Mutating a minibinder against a Bacillales post-transcriptional regulator

The target was a post-transcriptional regulator from Bacillales, or possibly one domain of it: MNVGHEYDRFRTLVKPALESKLNEFRLLGYEKITEQELWDFLTKKKWKKVREEIHLYQIVQEILSVQVNEYMNFATVEAFKLTDFDINSEESRKELLK

The starting binder was: MSEELKDLLALLFLLIVHAIERAMALGIGDAAEEIDRAGDYVESLLEKFDDPEVQREVEELEREAKEAVRERSEEGIERLVRRYRARFLRLARR

Co-folded model of the target and the binder:
């Protein structure tokens, strides 16, 4: 179930760009990233702040510009949110660095 | 030219350039097939504008894009960008 995002209305129209990015990730060895996970990254991280006037080509440019390491950094942080770690505490940081 | 028409042409162009750049960096893979699918998708959306010159320009762009995929060079991409800009400006002036 999706929490609404203003750009959700573009998702169907930009599907070819999403598929192209997912194919790029697969060629780079990241075969298990799904379209929903990519969309979650875009809406939660890249588009945290929406523009007053957005055009389709700008959405496409931003999808195609995603680097796999940006996504992987986001996915790592999201995984830590599912634990009882406080990432800012010194104790939690020492545990992660082990 | 309407904003929707401009957006659809830009969508197609961005998908084409990305597919060529990916082919250069990671190998050709499905780049030609991806360009075909993108062209078919955009052409279907462009039918409502009933503009034969736009349809012809899209078909020519797809053909040139497939040639650029086979060439896989920065010079080929640069030529495609120049031709797209020239064509886009002509269509926008109508």
């Amino acid at each position: 179930m999706n929490v609404g995002h203003e750009y959700d209305r573009f998702r169907t129209l930009v599907k070819p760009a999403l598929e192209s990015k997912l194919n790029e990730f697969r060629l780079l060895g990241y075969e298990k990233i799904t379209e929903q996970e990519l969309w979650d990254f875009l809406t939660k991280k890249k588009w945290k702040k929406v523009r007053e006037e957005i055009h389709l080509y700008q959405i496409v440019q931003e999808i195609l510009s995603v680097q796999v390491n940006e996504y992987m950094n986001f996915a790592t942080v999201e995984a830590f949110k599912l634990t009882d770690f406080d990432i800012n505490s010194e104790e939690s940081r020492k545990e992660l660095l082990k | 030219m309407s904003e929707e028409l401009k957006d659809l042409l830009a969508l197609l162009f961005l998908l084409i350039v990305h597919a060529i750049e990916r082919a250069m960096a990671l190998g050709i893979g499905d780049a030609a097939e991806e360009i075909d699918r993108a062209g078919d998708y955009v052409e279907s959306l462009l039918e409502k504008f009933d503009d034969p010159e736009v349809q012809r320009e899209v078909e020519e762009l797809e053909r040139e894009a497939k040639e650029a995929v086979r060439e896989r060079s920065e010079e080929g991409i640069e030529r495609l960008v120049r031709r797209y800009r020239a064509r886009f400006l002509r269509l926008a002036r109508r």

All structures and binding effects were predicted from computer models, not measured.

Our first template, the design to beat, was the starting binder, and the first variant added D7H, A10V and Y41M. Binder Asp7 had rested on target Leu56, Ala10 had grazed target Tyr57, and Tyr41 had lain against target Pro16 while hydrogen-bonding to the Leu13 backbone. Carrying these mutations, the binder was predicted to bind far worse than the template. It could not be placed reliably on the target, and no single mutation could be blamed.

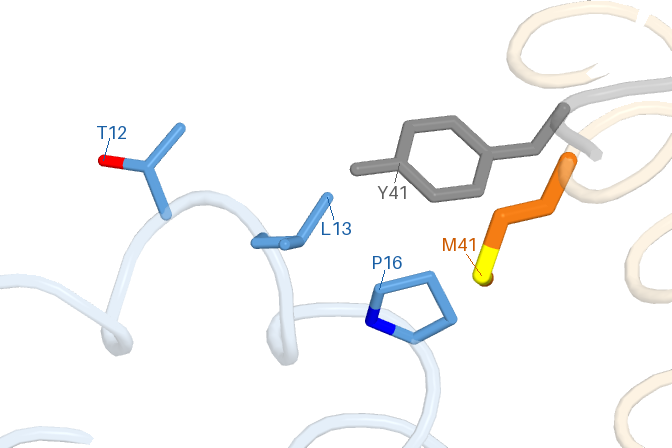
Y41M is overlaid on the template's pose, with the old side chain gray, the new one orange, and target Thr12, Leu13 and Pro16 blue. Here and below, any dashes link polar atoms that lie close in one sampled model; the text follows the consensus of the predictions, so the two can differ.

Next came E3I, at a first-helix glutamate with no lasting target contact. The binder with E3I was predicted to underperform the template badly. No dependable binding arrangement emerged, and the contacts did not explain why.

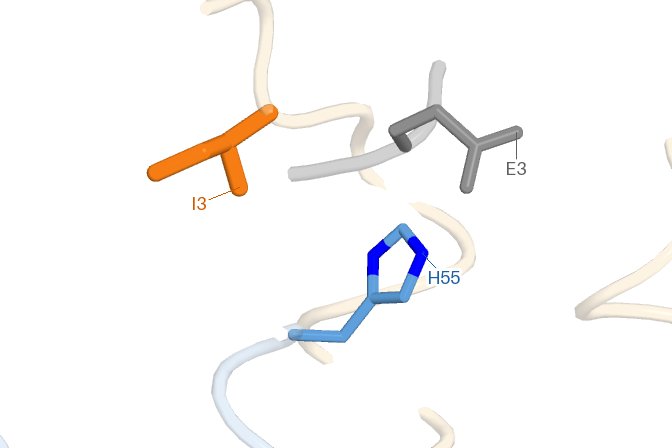
E3I is overlaid on the template's pose, with target His55.

Binder Leu14, also in the first helix, sat against target Tyr57, Val60 and Gln61. When L14P was evaluated, the result was a much looser predicted binder. Its position on the target became uncertain, probably because proline both disturbed the helix and removed hydrophobic bulk.

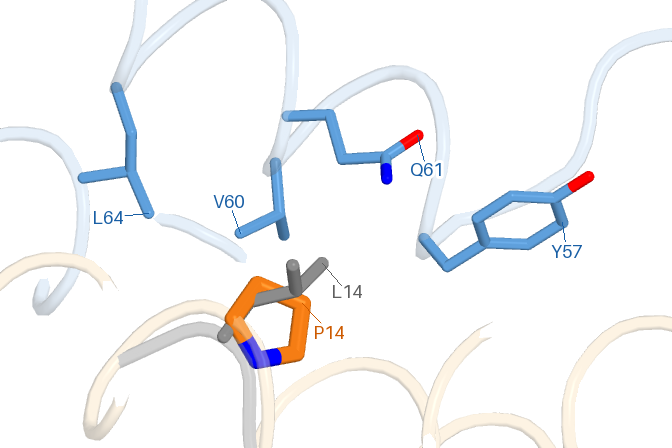
L14P is shown with target Tyr57, Val60, Gln61 and Leu64.

One turn earlier, L11V shortened a leucine that touched target Val60. The predicted change in binding was an increase. The valine met target Leu56 and Tyr57 as well as Val60, suggesting that a compact side chain let the helix settle more snugly. This variant became the template.

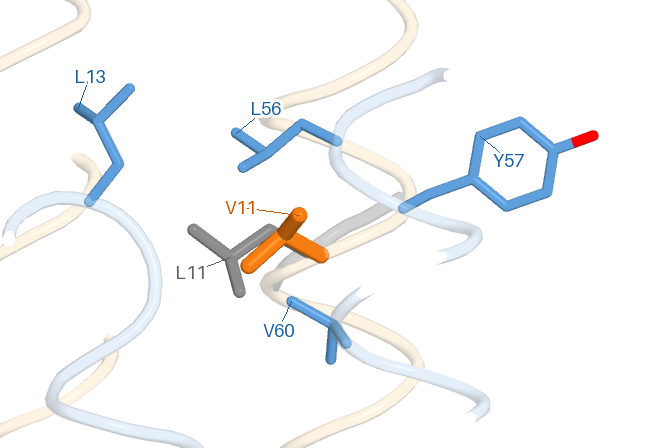
L11V is shown with target Leu13, Leu56, Tyr57 and Val60.

Then came L14I, L26A and Y41F. On the target, the binder's Leu14 had contacted Tyr57, Val60 and Gln61, its Leu26 had covered Leu27 and Leu28, and its Tyr41 had engaged Thr12, Leu13 and Pro16. These mutations made predicted binding much weaker. No trustworthy complex formed in the model, perhaps because isoleucine fitted poorly or alanine left the target's leucines uncovered.

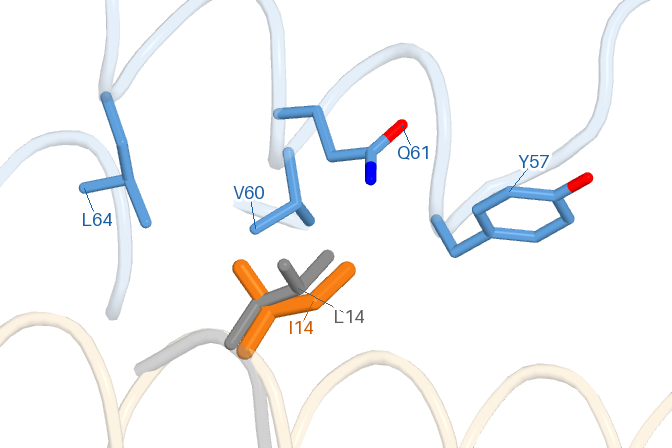
L14I is shown with target Tyr57, Val60, Gln61 and Leu64.

In the second helix, R37K replaced an arginine that only brushed target Asn23. The outcome was a predicted loss of binding. Lysine found no regular partner, binder Arg22 left target Leu27, and binder Tyr41 lost its hydrogen bond to the target's Thr12 backbone. Even this charge-preserving swap may have shifted how the binder sat.

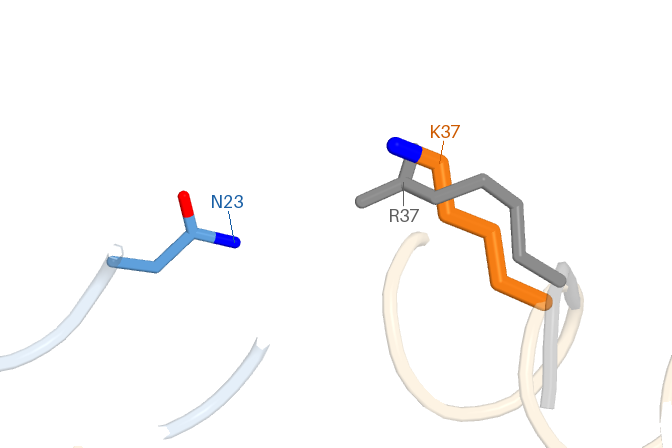
R37K is shown with target Asn23.

L8F, D30S and L45I changed residues that skimmed target Leu56, Asn23 and Leu13, respectively. Carrying them, the binder was expected to bind worse than the template. Its Phe8 packed against target Leu13 and Leu56, but Ser30 and Ile45 held no stable contacts, and its Glu34 let go of target Ser20. The losses apparently outweighed the added packing.

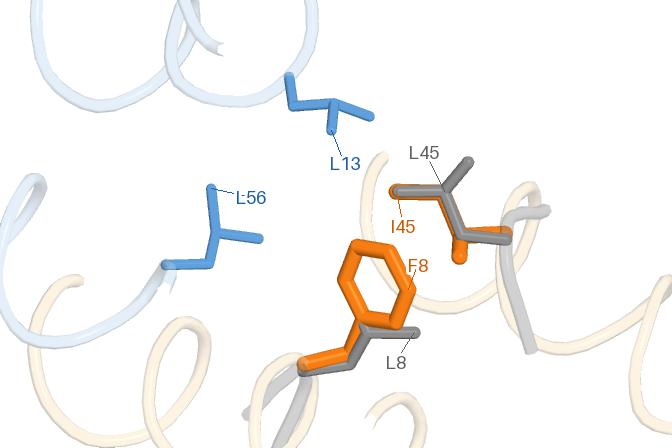
L8F and L45I are shown with target Leu13 and Leu56.

Another variant combined E3P, V11A, L15G and D30E. Binder Glu3 and Asp30 had lightly touched target His55 and Asn23, respectively. Binder Val11 had sat on target Leu56, Tyr57 and Val60, and binder Leu15 on target Pro16, Ala17 and Leu64. This binder fell far short of the template in predicted binding. It had no reliable placement, plausibly because alanine and glycine stripped away central packing and glycine loosened the helix.

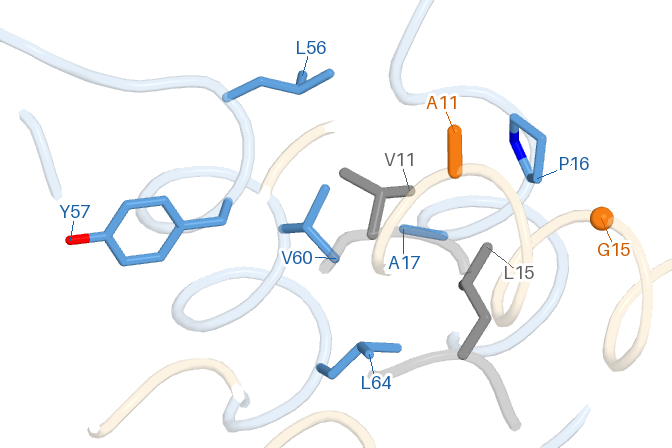
V11A and L15G are shown with target Pro16, Ala17, Leu56, Tyr57, Val60 and Leu64.

L8K, A10L and R22I followed. Binder Leu8 had grazed target Leu56, Ala10 had leaned on target Tyr57, and Arg22 had hydrogen-bonded to target Ser20 while lying across Glu24 and Leu27. On evaluation, this was a far looser binder in the model. Its Lys8 had no persistent contact, Leu10 stayed on Tyr57, and Ile22 kept only Glu24. Poorer coverage of Leu27, or a charge near Leu56, might have contributed.

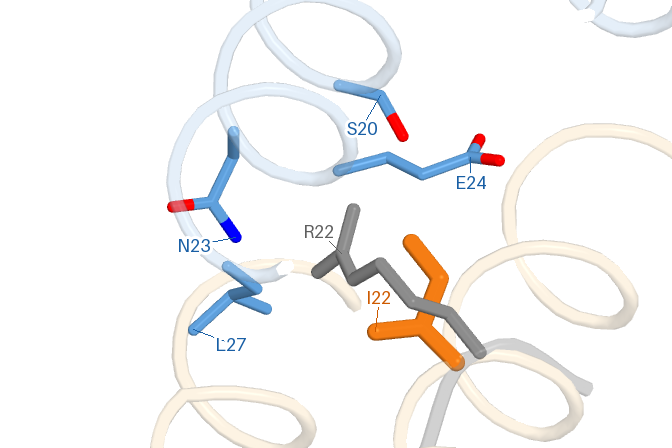
R22I is shown with target Ser20, Asn23, Glu24 and Leu27.

Y41F was then tried alone. The tyrosine had hydrogen-bonded to the target backbone at Thr12 and Leu13, and pressed against Leu13 and Pro16. Predicted binding showed essentially no change, so the template stayed. Phenylalanine kept the packing, and binder Asp7 picked up target His55. The hydroxyl thus seemed dispensable, which pointed to L14I, L26A or both in the earlier combination.

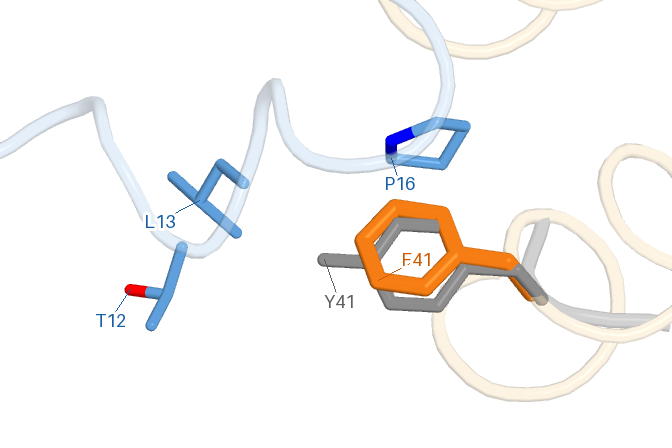
Y41F is shown with target Thr12, Leu13 and Pro16.

H18V replaced a first-helix histidine that hydrogen-bonded to target Ser20 and Glu24 and touched Leu64. It made computed binding much weaker. The complex was no longer well defined, probably because a short, nonpolar valine could not satisfy those polar partners.

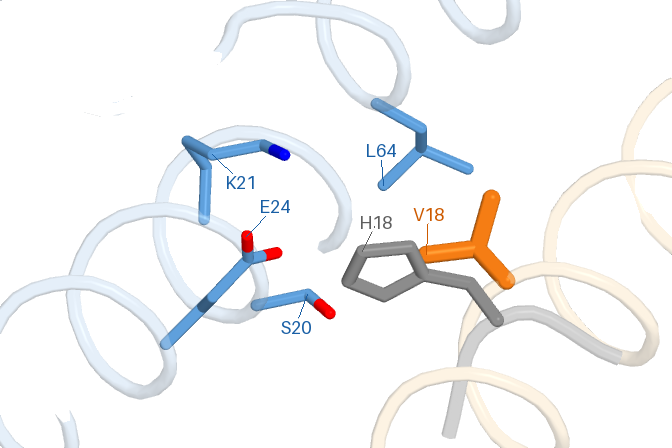
H18V is overlaid on the template's pose, with target Ser20, Lys21, Glu24 and Leu64.

A10Q lengthened the alanine beside target Tyr57. The outcome was a predicted gain in binding, and the mutation joined L11V in the template. Glutamine had the same partner, so the contacts offered no clear explanation, though it may have covered more of the aromatic ring.

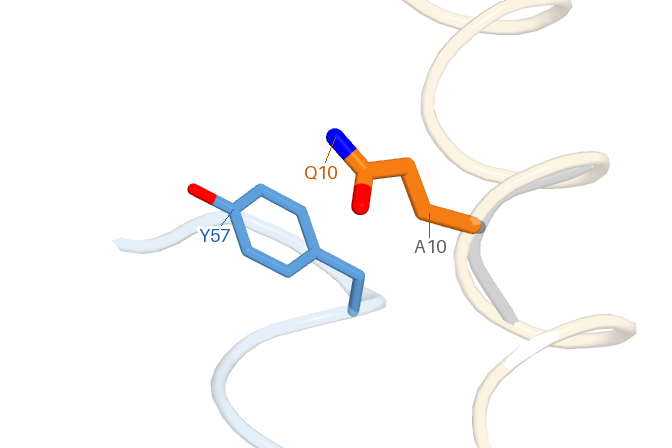
A10Q is shown with target Tyr57.

R22L, I28A, G39A and E62Q arrived together. Of the old residues, only Arg22 had consistently engaged the target, at Ser20, Glu24 and Leu27. Carrying these mutations, the binder was predicted to bind better than the template, and all were kept. Its Leu22 gave up the hydrogen bonds to Ser20 but still lay on Glu24 and Leu27. Its loop residue Ala28 also reached Leu27, while Ala39 and Gln62 stayed out of contact. Nonpolar packing around target Leu27 may have helped, although no mutation was tested alone.

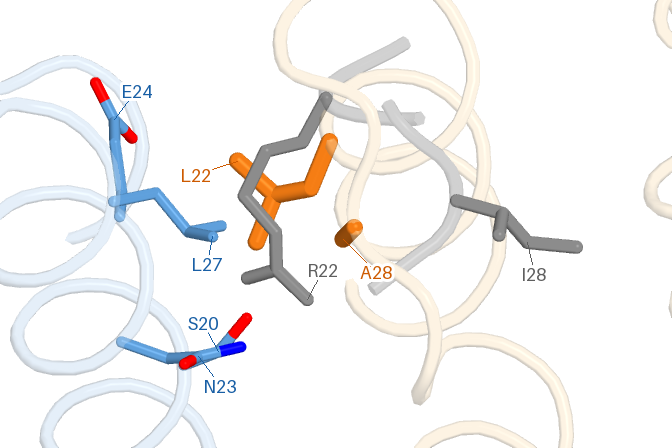
R22L and I28A are shown with target Ser20, Asn23, Glu24 and Leu27.

The second helix then received E34R, Y41F and L46I. Binder Glu34 had hydrogen-bonded to target Ser20, Tyr41 had engaged target Leu13 and Pro16, and Leu46 had lacked a regular partner. This binder was predicted to outbind the template, and replaced it. Its Arg34 hydrogen-bonded to target Asn23, as its Asp30 ceased to, despite the nearby positive charge of target Arg26. Phe41 retained the ring's packing, and Ile46 remained off the interface. Since Y41F had been neutral earlier, Arg34 was a plausible but unproven source of the gain.

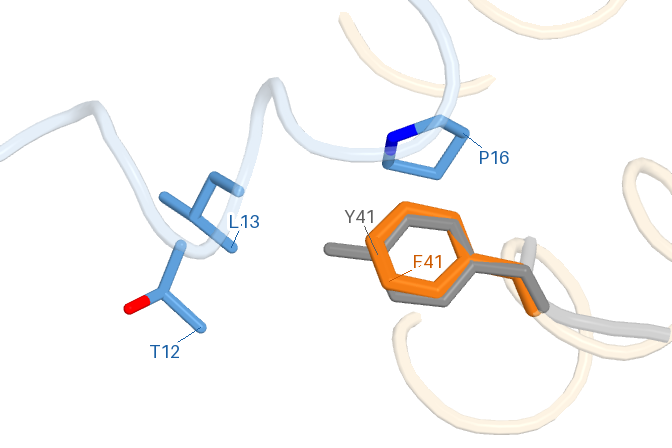
Y41F is shown with target Thr12, Leu13 and Pro16.

Q10I, R34K and L45E altered residues that contacted target Tyr57, Asn23 and Leu13, respectively. Evaluated together, they gave a much looser predicted binder. Ile10 stayed on Tyr57, but Lys34 scarcely reached Asn23 and Glu45 lost Leu13. Binder Leu14 and Ala28 also parted from target Tyr57 and Leu27. The missing hydrogen bond and a charge facing a hydrophobic patch were both possible causes.

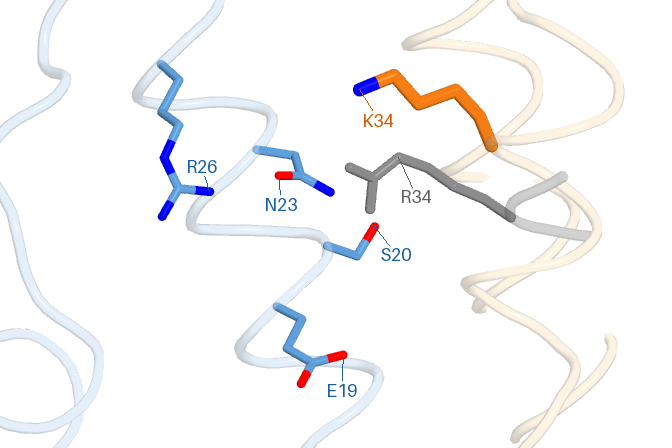
R34K is shown with target Glu19, Ser20, Asn23 and Arg26.

L15Y, L26Q and R34T came next. Binder Leu15 had rested on target Pro16 and Ala17, Leu26 had covered target Leu27 and Leu28, and Arg34 had bonded to target Asn23. The computed change in binding was a large decrease. No convincing complex emerged. Tyrosine may have been too bulky, glutamine too polar, or threonine too short.

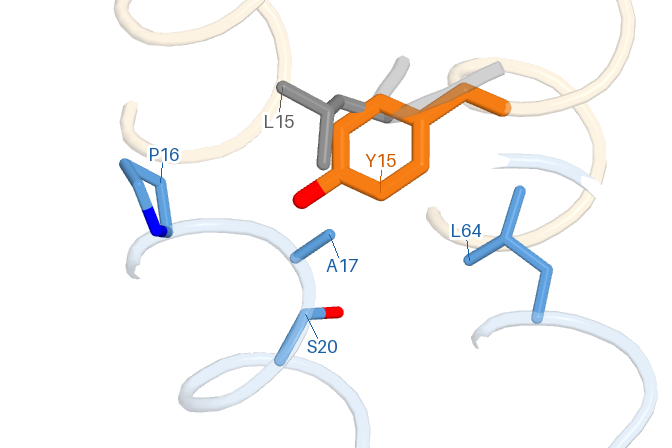
L15Y is shown with target Pro16, Ala17, Ser20 and Leu64.

L15F, F41W and L45V changed residues that together covered target Leu13, Pro16 and Ala17. They made modelled binding far weaker. Binder Phe15 traded target Ala17 for Ser20, Trp41 extended to target Thr12, Val45 hardly reached target Leu13, and binder Leu22 lost target Leu27. The larger rings may have pushed the binder out of its close fit.

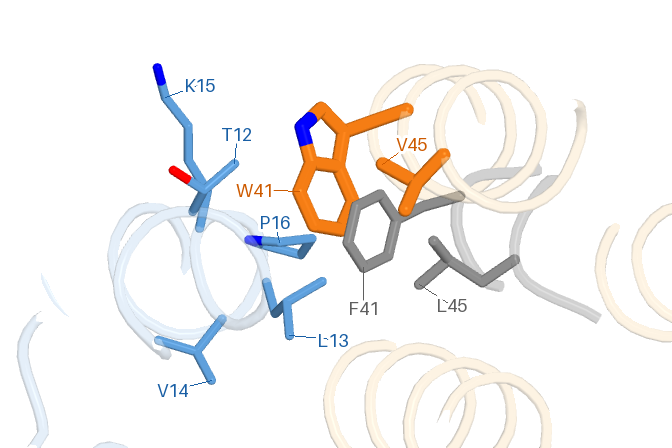
F41W and L45V are shown with target Thr12 through Pro16.

The best design therefore carried A10Q, L11V, R22L, I28A, E34R, G39A, Y41F, L46I and E62Q. Its interface was confidently modelled, and it was predicted to bind far better than the starting binder.

Its sequence was: MSEELKDLLQVLFLLIVHAIELAMALGAGDAAERIDRAADFVESLIEKFDDPEVQREVEELQREAKEAVRERSEEGIERLVRRYRARFLRLARR

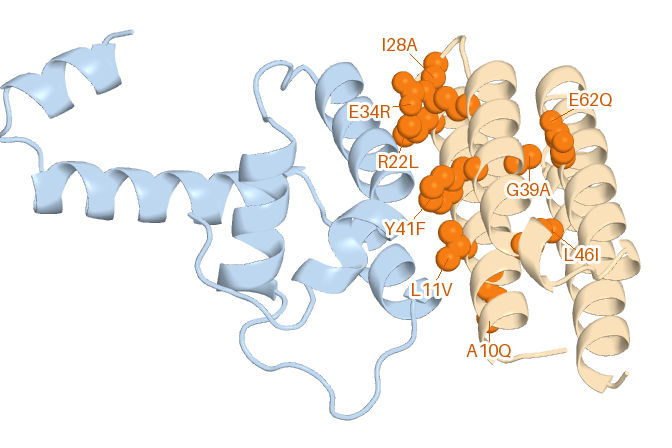
The final complex is shown with the target pale blue, the binder pale orange and the mutated side chains as orange spheres.

So what did this target want? The predictions favored an unbroken first helix with a closely fitted aliphatic face. Binder Val11 and Leu14 covered the target patch around Tyr57 and Val60, with Gln10 preferred to alanine alongside. Binder Leu15 met target Pro16 and Ala17, while binder Leu22, Leu26 and the loop's Ala28 gathered around target Leu27. Amid that packing, the models favored His18 as a hydrogen-bonding partner for target Ser20 and Glu24.

On the second helix, the predictions favored phenylalanine or tyrosine at position 41 against target Leu13 and Pro16, with binder Leu45 beside it and binder Arg34 reaching target Asn23. They disfavored proline at 14, valine at 18, and even the peripheral mutations E3I and R37K. Less certainly, because these came in combinations, they also argued against glycine or an aromatic ring at 15, and against smaller or polar replacements for the leucines at 26 and 45.